Q: How can a small protein grip a loop-rich surface where greasy side chains sit among charged ones? The target is the cysteine-rich CPCC domain-containing protein of Marinobacterium lacunae.

Target sequence: MMANAPLRMEFLTGYACWLPPEQWCGTRFAARRMFFEGHFETHCNRHMVCNACGLPTLTLQIESDYCSACDWEDDFSEDPYADEISKMNGGVSLNQARRNILEKGTMFCDTDRNWMHPTSFEKIFSRRAQAHRDKLFQLFDELMTYTDAADVDRQWATIDEHWRTA

Starting 65-residue minibinder: MATLKEIKDLLEELLSSPEPKPYAKYRLFKQIKAYLKNEDFPGQEEEVAELEEMADIGMERIIRQ

A model of the two together, with the target as the first chain:
Amino acid sequence: MMANAPLRMEFLTGYACWLPPEQWCGTRFAARRMFFEGHFETHCNRHMVCNACGLPTLTLQIESDYCSACDWEDDFSEDPYADEISKMNGGVSLNQARRNILEKGTMFCDTDRNWMHPTSFEKIFSRRAQAHRDKLFQLFDELMTYTDAADVDRQWATIDEHWRTA
Amino acid sequence: MATLKEIKDLLEELLSSPEPKPYAKYRLFKQIKAYLKNEDFPGQEEEVAELEEMADIGMERIIRQ
Repeated sequence: MMANAPLRMEFLTGYACWLPPEQWCGTRFAARRMFFEGHFETHCNRHMVCNACGLPTLTLQIESDYCSACDWEDDFSEDPYADEISKMNGGVSLNQARRNILEKGTMFCDTDRNWMHPTSFEKIFSRRAQAHRDKLFQLFDELMTYTDAADVDRQWATIDEHWRTA
Repeated sequence: MATLKEIKDLLEELLSSPEPKPYAKYRLFKQIKAYLKNEDFPGQEEEVAELEEMADIGMERIIRQ
């Protein structure tokens, strides 16, 4: 009985509420997602928006795709399932990742350090890695302030160069 | 819990409709794939694969437009 009705209503409800969920209203996550969702519609750079941080950092790579700004692995989580635990992301849900990024600049909880392989920990938490991610956030936030197409194009070139030095 | 027929009907609607806007539609295709991956459809593996392919086609159209 219930199997035939709830999915369609849930998807249609999600469609009708594609604005950021109310809990995220007024946050940088909401501002980023709304801006870069619109940016996708109007610009040639066709990066998909990371659902954890709101930045257009995902590409169409065949393998699983990591957000270079916040390290969220795209597991197809979306707003209807945002509180579900993501095994691909160390048991962090999408909504927890959103909170962690807004509060601490990283999707990871402090406890992730305890189980993480030393090589992976250095890759994610070194001062160099953190500075690289902080700069990427800065560059995208600056892009959101530009209205002139030439400025937007120049900022994308800067972002692309920054990605290459990672 | 939705049936594969309901999922197929939704996918056909998404593939043929001008609504929602491309980014929202891309997200709905991803949600459908997440549902197909996380729910159990015993004995229907071929149809599940077909529906996953429909969702992939929808996402690719949006990315390439």

A: It must cover the greasy patches while giving buried polar groups partners. All structures and binding effects here are computed rather than measured. Mutations are always in the binder, and each variant is compared with the template, the best design so far.

Q: In the model, does Pro20Asp + Tyr23Ala tighten or loosen the complex?

A: Neither. On helix 2, Tyr23 lies against target Glu37, Phe40, Met48 and Val49. In a shifted pose, Ala23 touches target Arg46 instead, and both new residues hydrogen-bond to target Asn45, perhaps offsetting the lost ring.

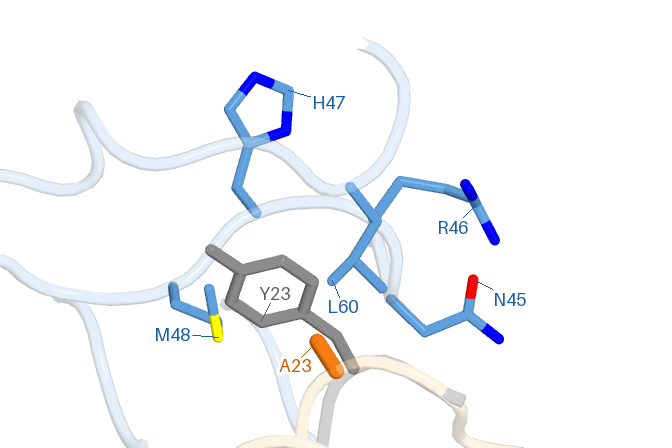
Tyr23Ala near target Asn45, Arg46 and Met48, with the old binder laid onto the new pose (old side chain gray, new orange, target blue). These views use one predicted model apiece and draw its polar contacts as dashes; the text follows the consensus of the predictions, so the two can differ.

Q: How does Ala2Met + Pro22Asp change predicted affinity?

A: It probably lowers it. Ala2 touches target Leu7, and Pro22 grazes target Glu41. The variant has no reliable placement; repulsion between Asp22 and that glutamate is one possibility.

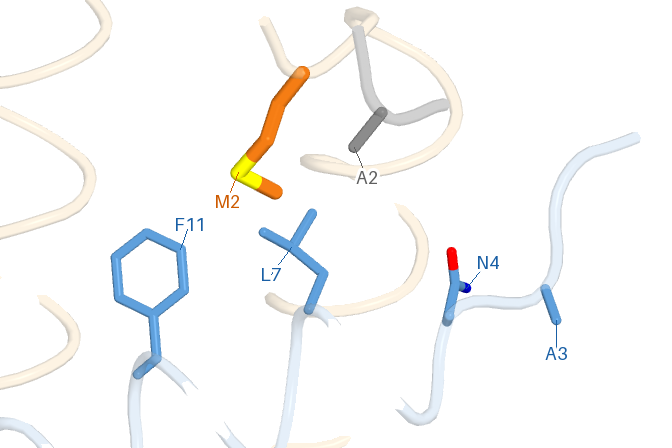
Ala2Met near target Leu7 and Phe11.

Q: Is Met1Val + Tyr26Trp expected to keep, gain or lose binding?

A: Likely to keep it. Position 1 makes no lasting contact either way. The larger ring at 26 reaches beyond target Met48 to Leu60 and Gln61, but the pose shifts and binder Lys30 loses its salt bridge to target Glu78.

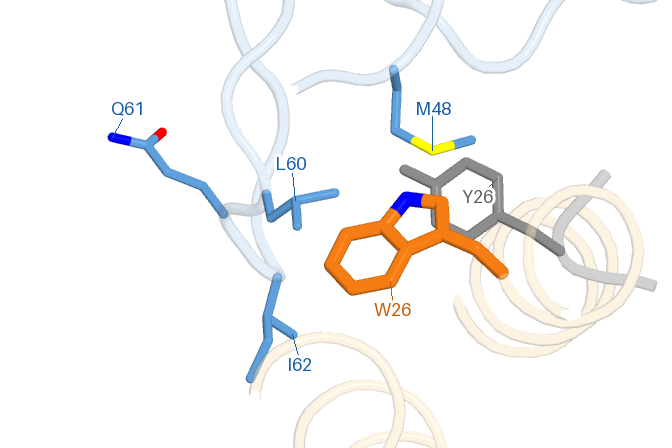
Tyr26Trp beside target Met48, Leu60 and Gln61.

Q: Should Ala24Leu + Gln31Trp count as a predicted gain?

A: No, it is neutral. Position 24 loses its contact with target Trp18. Trp31 leaves target Phe11 for Leu7, Pro80 and Tyr81, apparently just trading contacts.

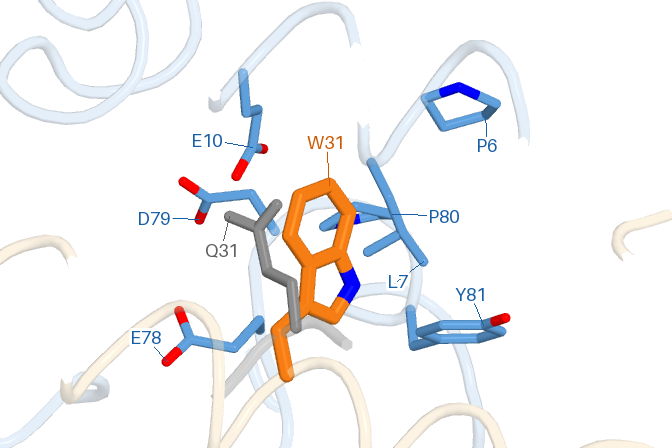
Gln31Trp among target Leu7, Glu78, Pro80 and Tyr81.

Q: Would Tyr23Ala + Ile63Asp outcompete the template in the model?

A: No, plausibly it would lose, and its pose is uncertain. Ile63, on helix 3, rests on target Leu60, where a charge may fit poorly. Ala23 was tolerated earlier, though Asp20 may have compensated then.

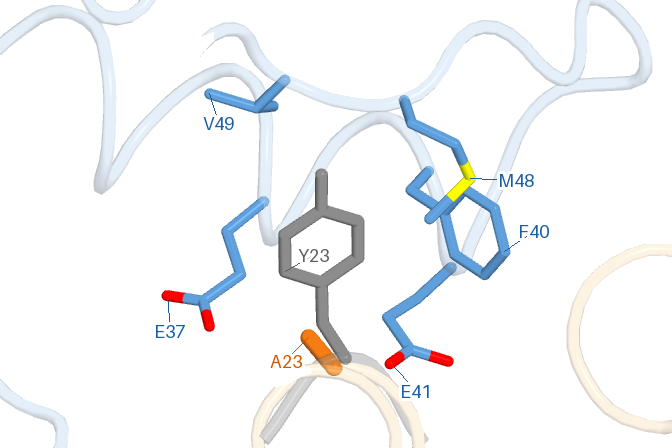
Tyr23Ala laid onto the earlier pose, near target Phe40, Met48 and Val49.

Q: Is Pro22Asn + Ile62Tyr predicted to outperform the template?

A: No, it underperforms, with no dependable docking. Binder Ile62 meets target Phe40, where tyrosine may be too bulky. Alternatively, Pro22 may help start helix 2, as both variants replacing it fare worse.

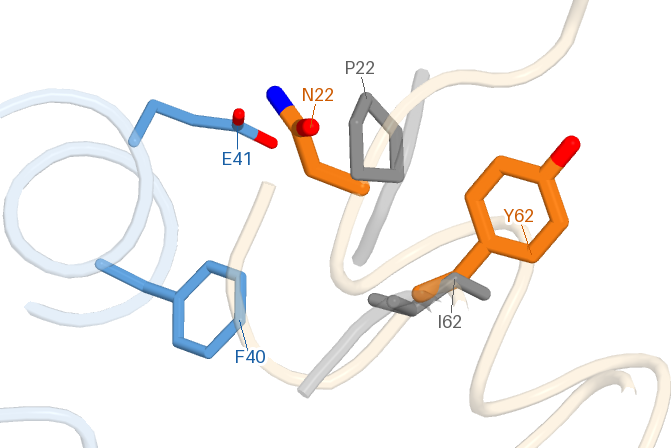
Pro22Asn + Ile62Tyr laid onto the earlier pose, near target Phe40 and Glu41.

Q: Does Lys30Arg + Asn38His tighten or loosen the modelled complex?

A: It tightens it, and this becomes the template. Arg30 keeps lysine's salt bridges to target Asp74 and Glu78 and its contact with Phe76, adding Met48. Its flat, charged tip suits acids beside a ring. Where Asn38 had no stable partner, His38 lies against target Tyr81 and hydrogen-bonds to Glu84. The pose also shifts, and either mutation could be responsible for the gain.

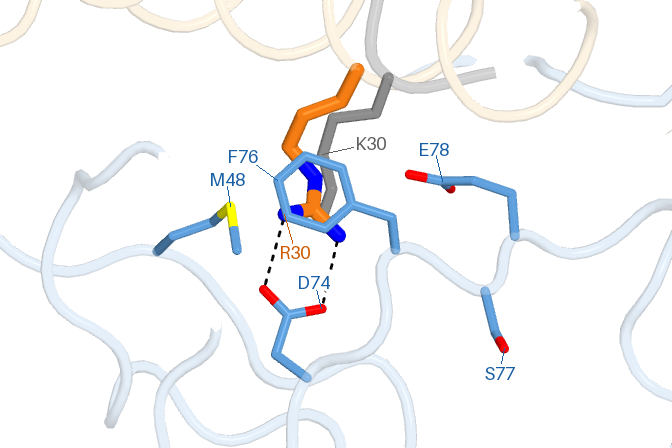
Lys30Arg beside target Met48, Asp74, Phe76 and Glu78.

Q: What does Tyr23Gln + Ile63Ser do to predicted affinity?

A: It probably raises it, so both are carried forward. Gln23 gives up tyrosine's hydrogen bond to target Glu37 but bonds to the backbone of target Asn45 and His47, while touching Phe40 and Leu60. An amide is well suited to exposed loop backbone. Ser63 leaves target Leu60, keeps Gln61, and bonds through its own backbone to target Arg46.

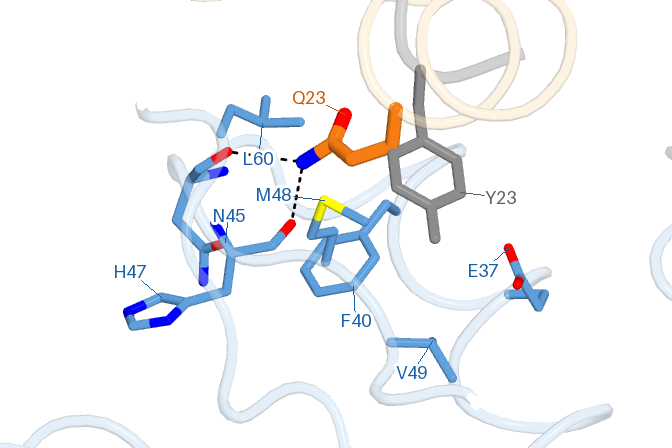
Tyr23Gln among target Phe40, Asn45, His47 and Leu60.

Q: Should Gln31Glu + His38Ala be expected to keep, gain or lose binding?

A: It is likely to lose a great deal, and no trustworthy pose emerges. Gln31 hydrogen-bonds to the backbone of target Tyr15 and Ala16. Glutamate cannot donate such bonds and would bring negative charge near target Glu78. Alanine also removes the ring that meets target Tyr81 and Glu84.

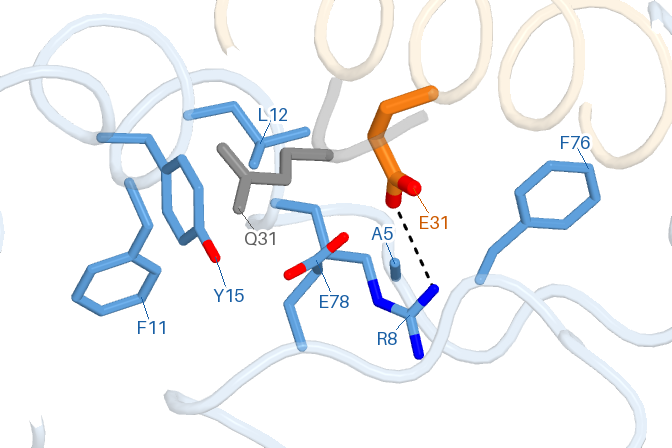
Gln31Glu near target Tyr15 and Glu78.

Q: Is His38Glu + Glu39Ser a gain-of-binding variant in the model?

A: No, it loses heavily and cannot be placed with confidence. Glu38 would face target Glu84 with like charge, and serine may be too short to keep the hydrogen bond from binder Glu39 to target Tyr81.

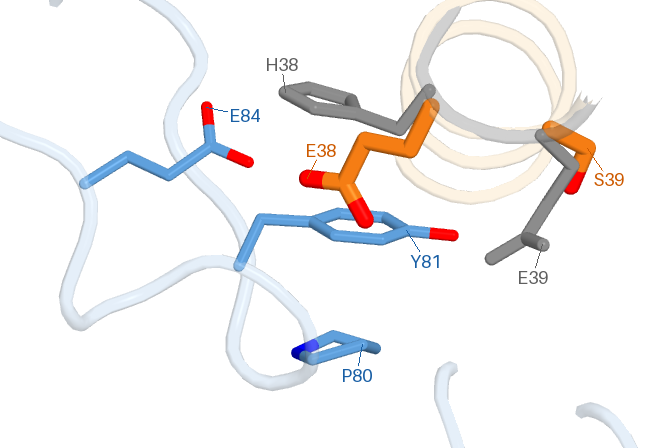
His38Glu + Glu39Ser laid onto the earlier pose, near target Tyr81 and Glu84.

Q: Would Arg30Met + Gln31Leu be expected to outcompete the template?

A: No, it would plausibly lose by a wide margin, with its position unresolved. These nonpolar side chains can supply neither the salt bridges to target Asp74 and Glu78 nor glutamine's bonds to the target backbone, which may explain the drop.

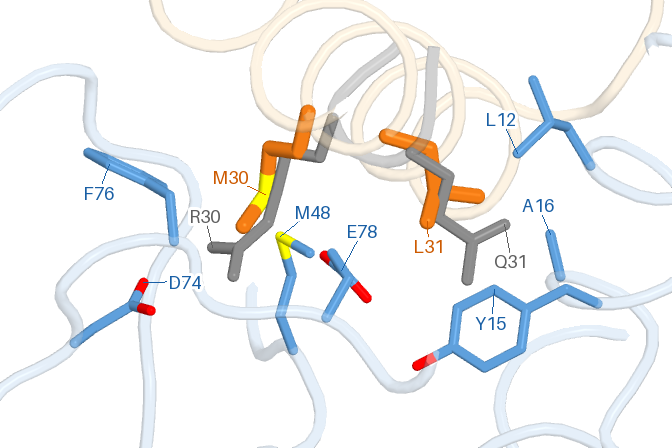
Arg30Met + Gln31Leu near target Ala16, Asp74 and Glu78.

Q: Is it correct that Ala2Ile + Ala34Lys outperforms the template computationally?

A: No, it falls far short and finds no convincing pose. Ala2 only brushes target Phe11, while Ala34 sits against target Glu78 and Tyr81. Lysine may be too large there, despite the attractive charge.

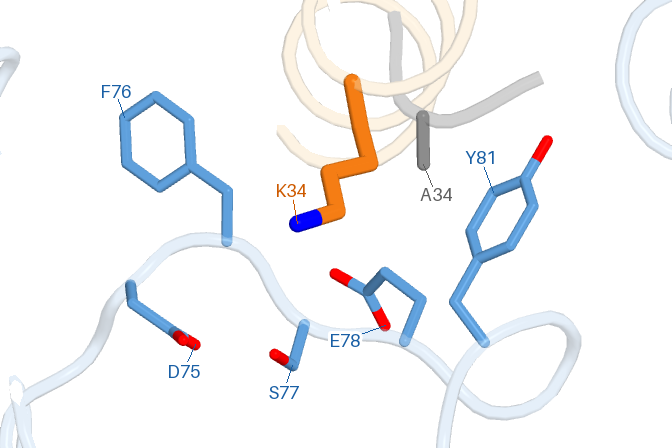
Ala34Lys near target Glu78 and Tyr81.

Q: In the model, does Lys21Ser + Tyr26Met tighten or loosen the complex?

A: It tightens it greatly, giving a new template. Lys21, in the loop before helix 2, merely rests on target Glu41. Ser21 hydrogen-bonds to it through both side chain and backbone, and touches target Phe40. Met26 keeps tyrosine's contacts with target Met48 and Leu60 and adds Gln61. Tryptophan reached the same trio without a gain, so flexibility may help, or Ser21 may supply the benefit.

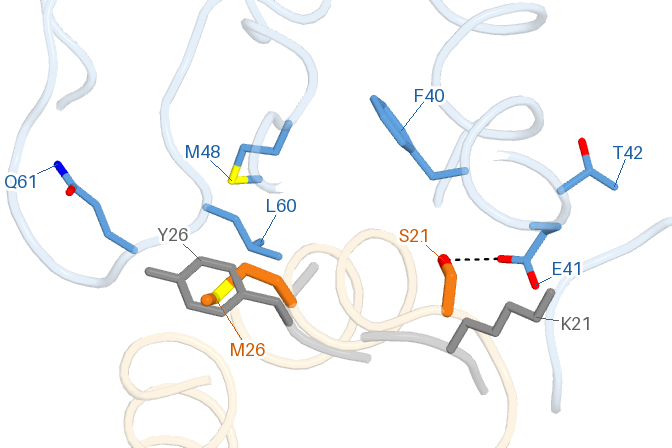
Lys21Ser + Tyr26Met beside target Phe40, Glu41, Met48, Leu60 and Gln61.

Q: How does Glu19Arg + Glu50Ala affect predicted affinity?

A: It probably lowers it. Neither original residue holds the target, and Arg19 only skims target Glu41. Binder Ser63 loses a contact with target Ile62, but the contacts offer no clear explanation.

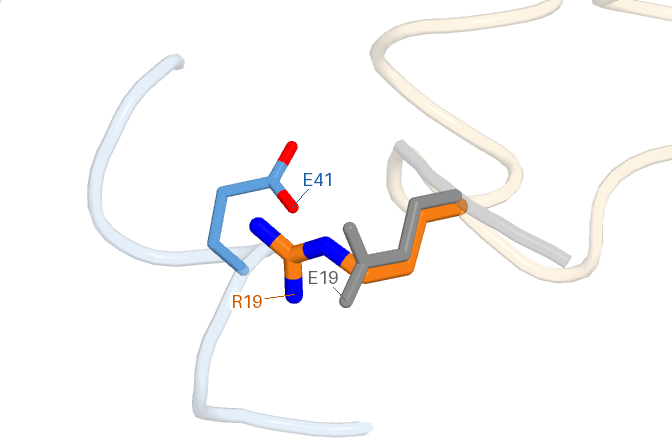
Glu19Arg near target Glu41.

Q: Is Arg27Val + Gln65Asp predicted to keep, gain or lose binding?

A: Likely to lose it. Arg27 forms salt bridges with target Glu37 and Glu78 and bonds to the backbone of Val49. Short, uncharged valine does none of this, the likelier cause since position 65 just grazes target Arg46 either way.

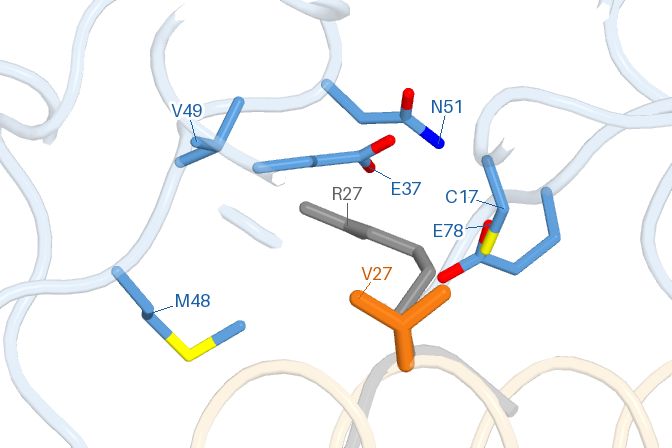
Arg27Val near target Glu37, Val49 and Glu78.

Q: Does the model make Ala24Met + Met26Asn a gain?

A: No, a large loss. Met24 reaches target Trp18, but shorter, polar Asn26 keeps only Leu60 of its three target partners. Binder Ser21 and Gln23 each lose a hydrogen bond, and Arg27 nears the like charge of target Arg33, suggesting a wider disturbance.

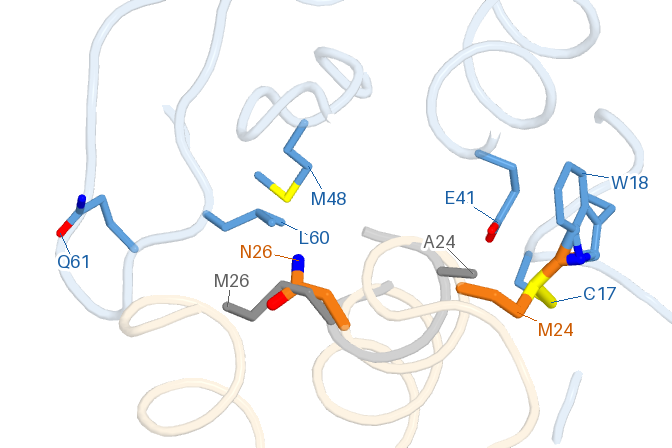
Ala24Met + Met26Asn near target Trp18, Met48, Leu60 and Gln61.

Q: Would Arg27Asp + Glu60Arg beat the template in the predictions?

A: No, it would plausibly lose badly, and its docking is unsettled. Binder Glu60 hardly meets target Ile62, whereas Asp27 would put a negative charge between target Glu37 and Glu78, the more obvious liability.

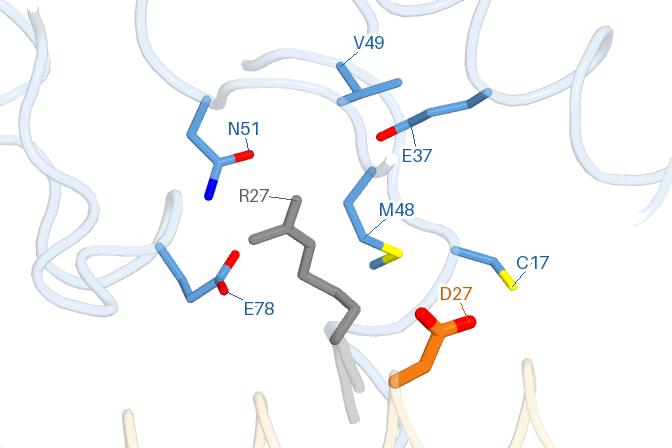
Arg27Asp near target Glu37 and Glu78.

Q: Which design is best overall?

A: The one carrying Lys21Ser + Tyr23Gln + Tyr26Met + Lys30Arg + Asn38His + Ile63Ser. It is predicted to bind far better than the start, with a confidently modelled interface.

Final sequence: MATLKEIKDLLEELLSSPEPSPQAKMRLFRQIKAYLKHEDFPGQEEEVAELEEMADIGMERISRQ

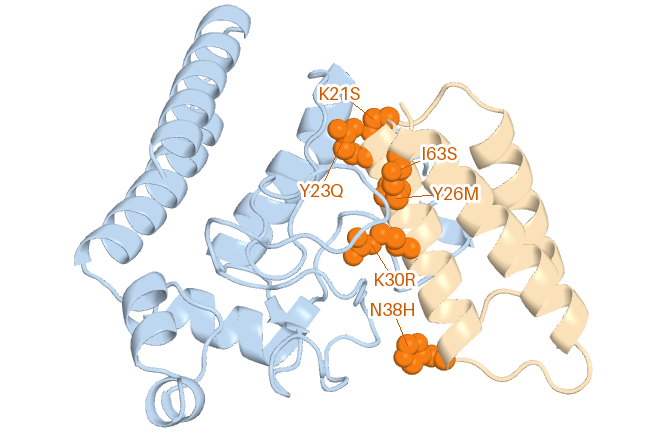
The final complex, with the target pale blue, the binder pale orange and the mutated side chains as orange spheres.

Q: What does this target want from a binder?

A: The predictions favor a helix 2 that answers the target's acids: Arg27 for Glu37 and Glu78, Arg30 for Asp74 and Glu78, and His38 for Glu84 and neighboring Tyr81. They favor neutral hydrogen bonders too, with Ser21 at target Glu41 and Gln23 and Gln31 on target loop backbone. Flexible, nonpolar Met26 covers target Met48 and Leu60, small Ala34 fits against target Tyr81, and Ser63 helps helix 3 meet target Arg46.

They argue against acids at binder positions 27, 31 and 38, nonpolar replacements for the two arginines, a long side chain at 34 and a short polar one at 26. Because the mutations come in pairs, each single-position preference remains an inference.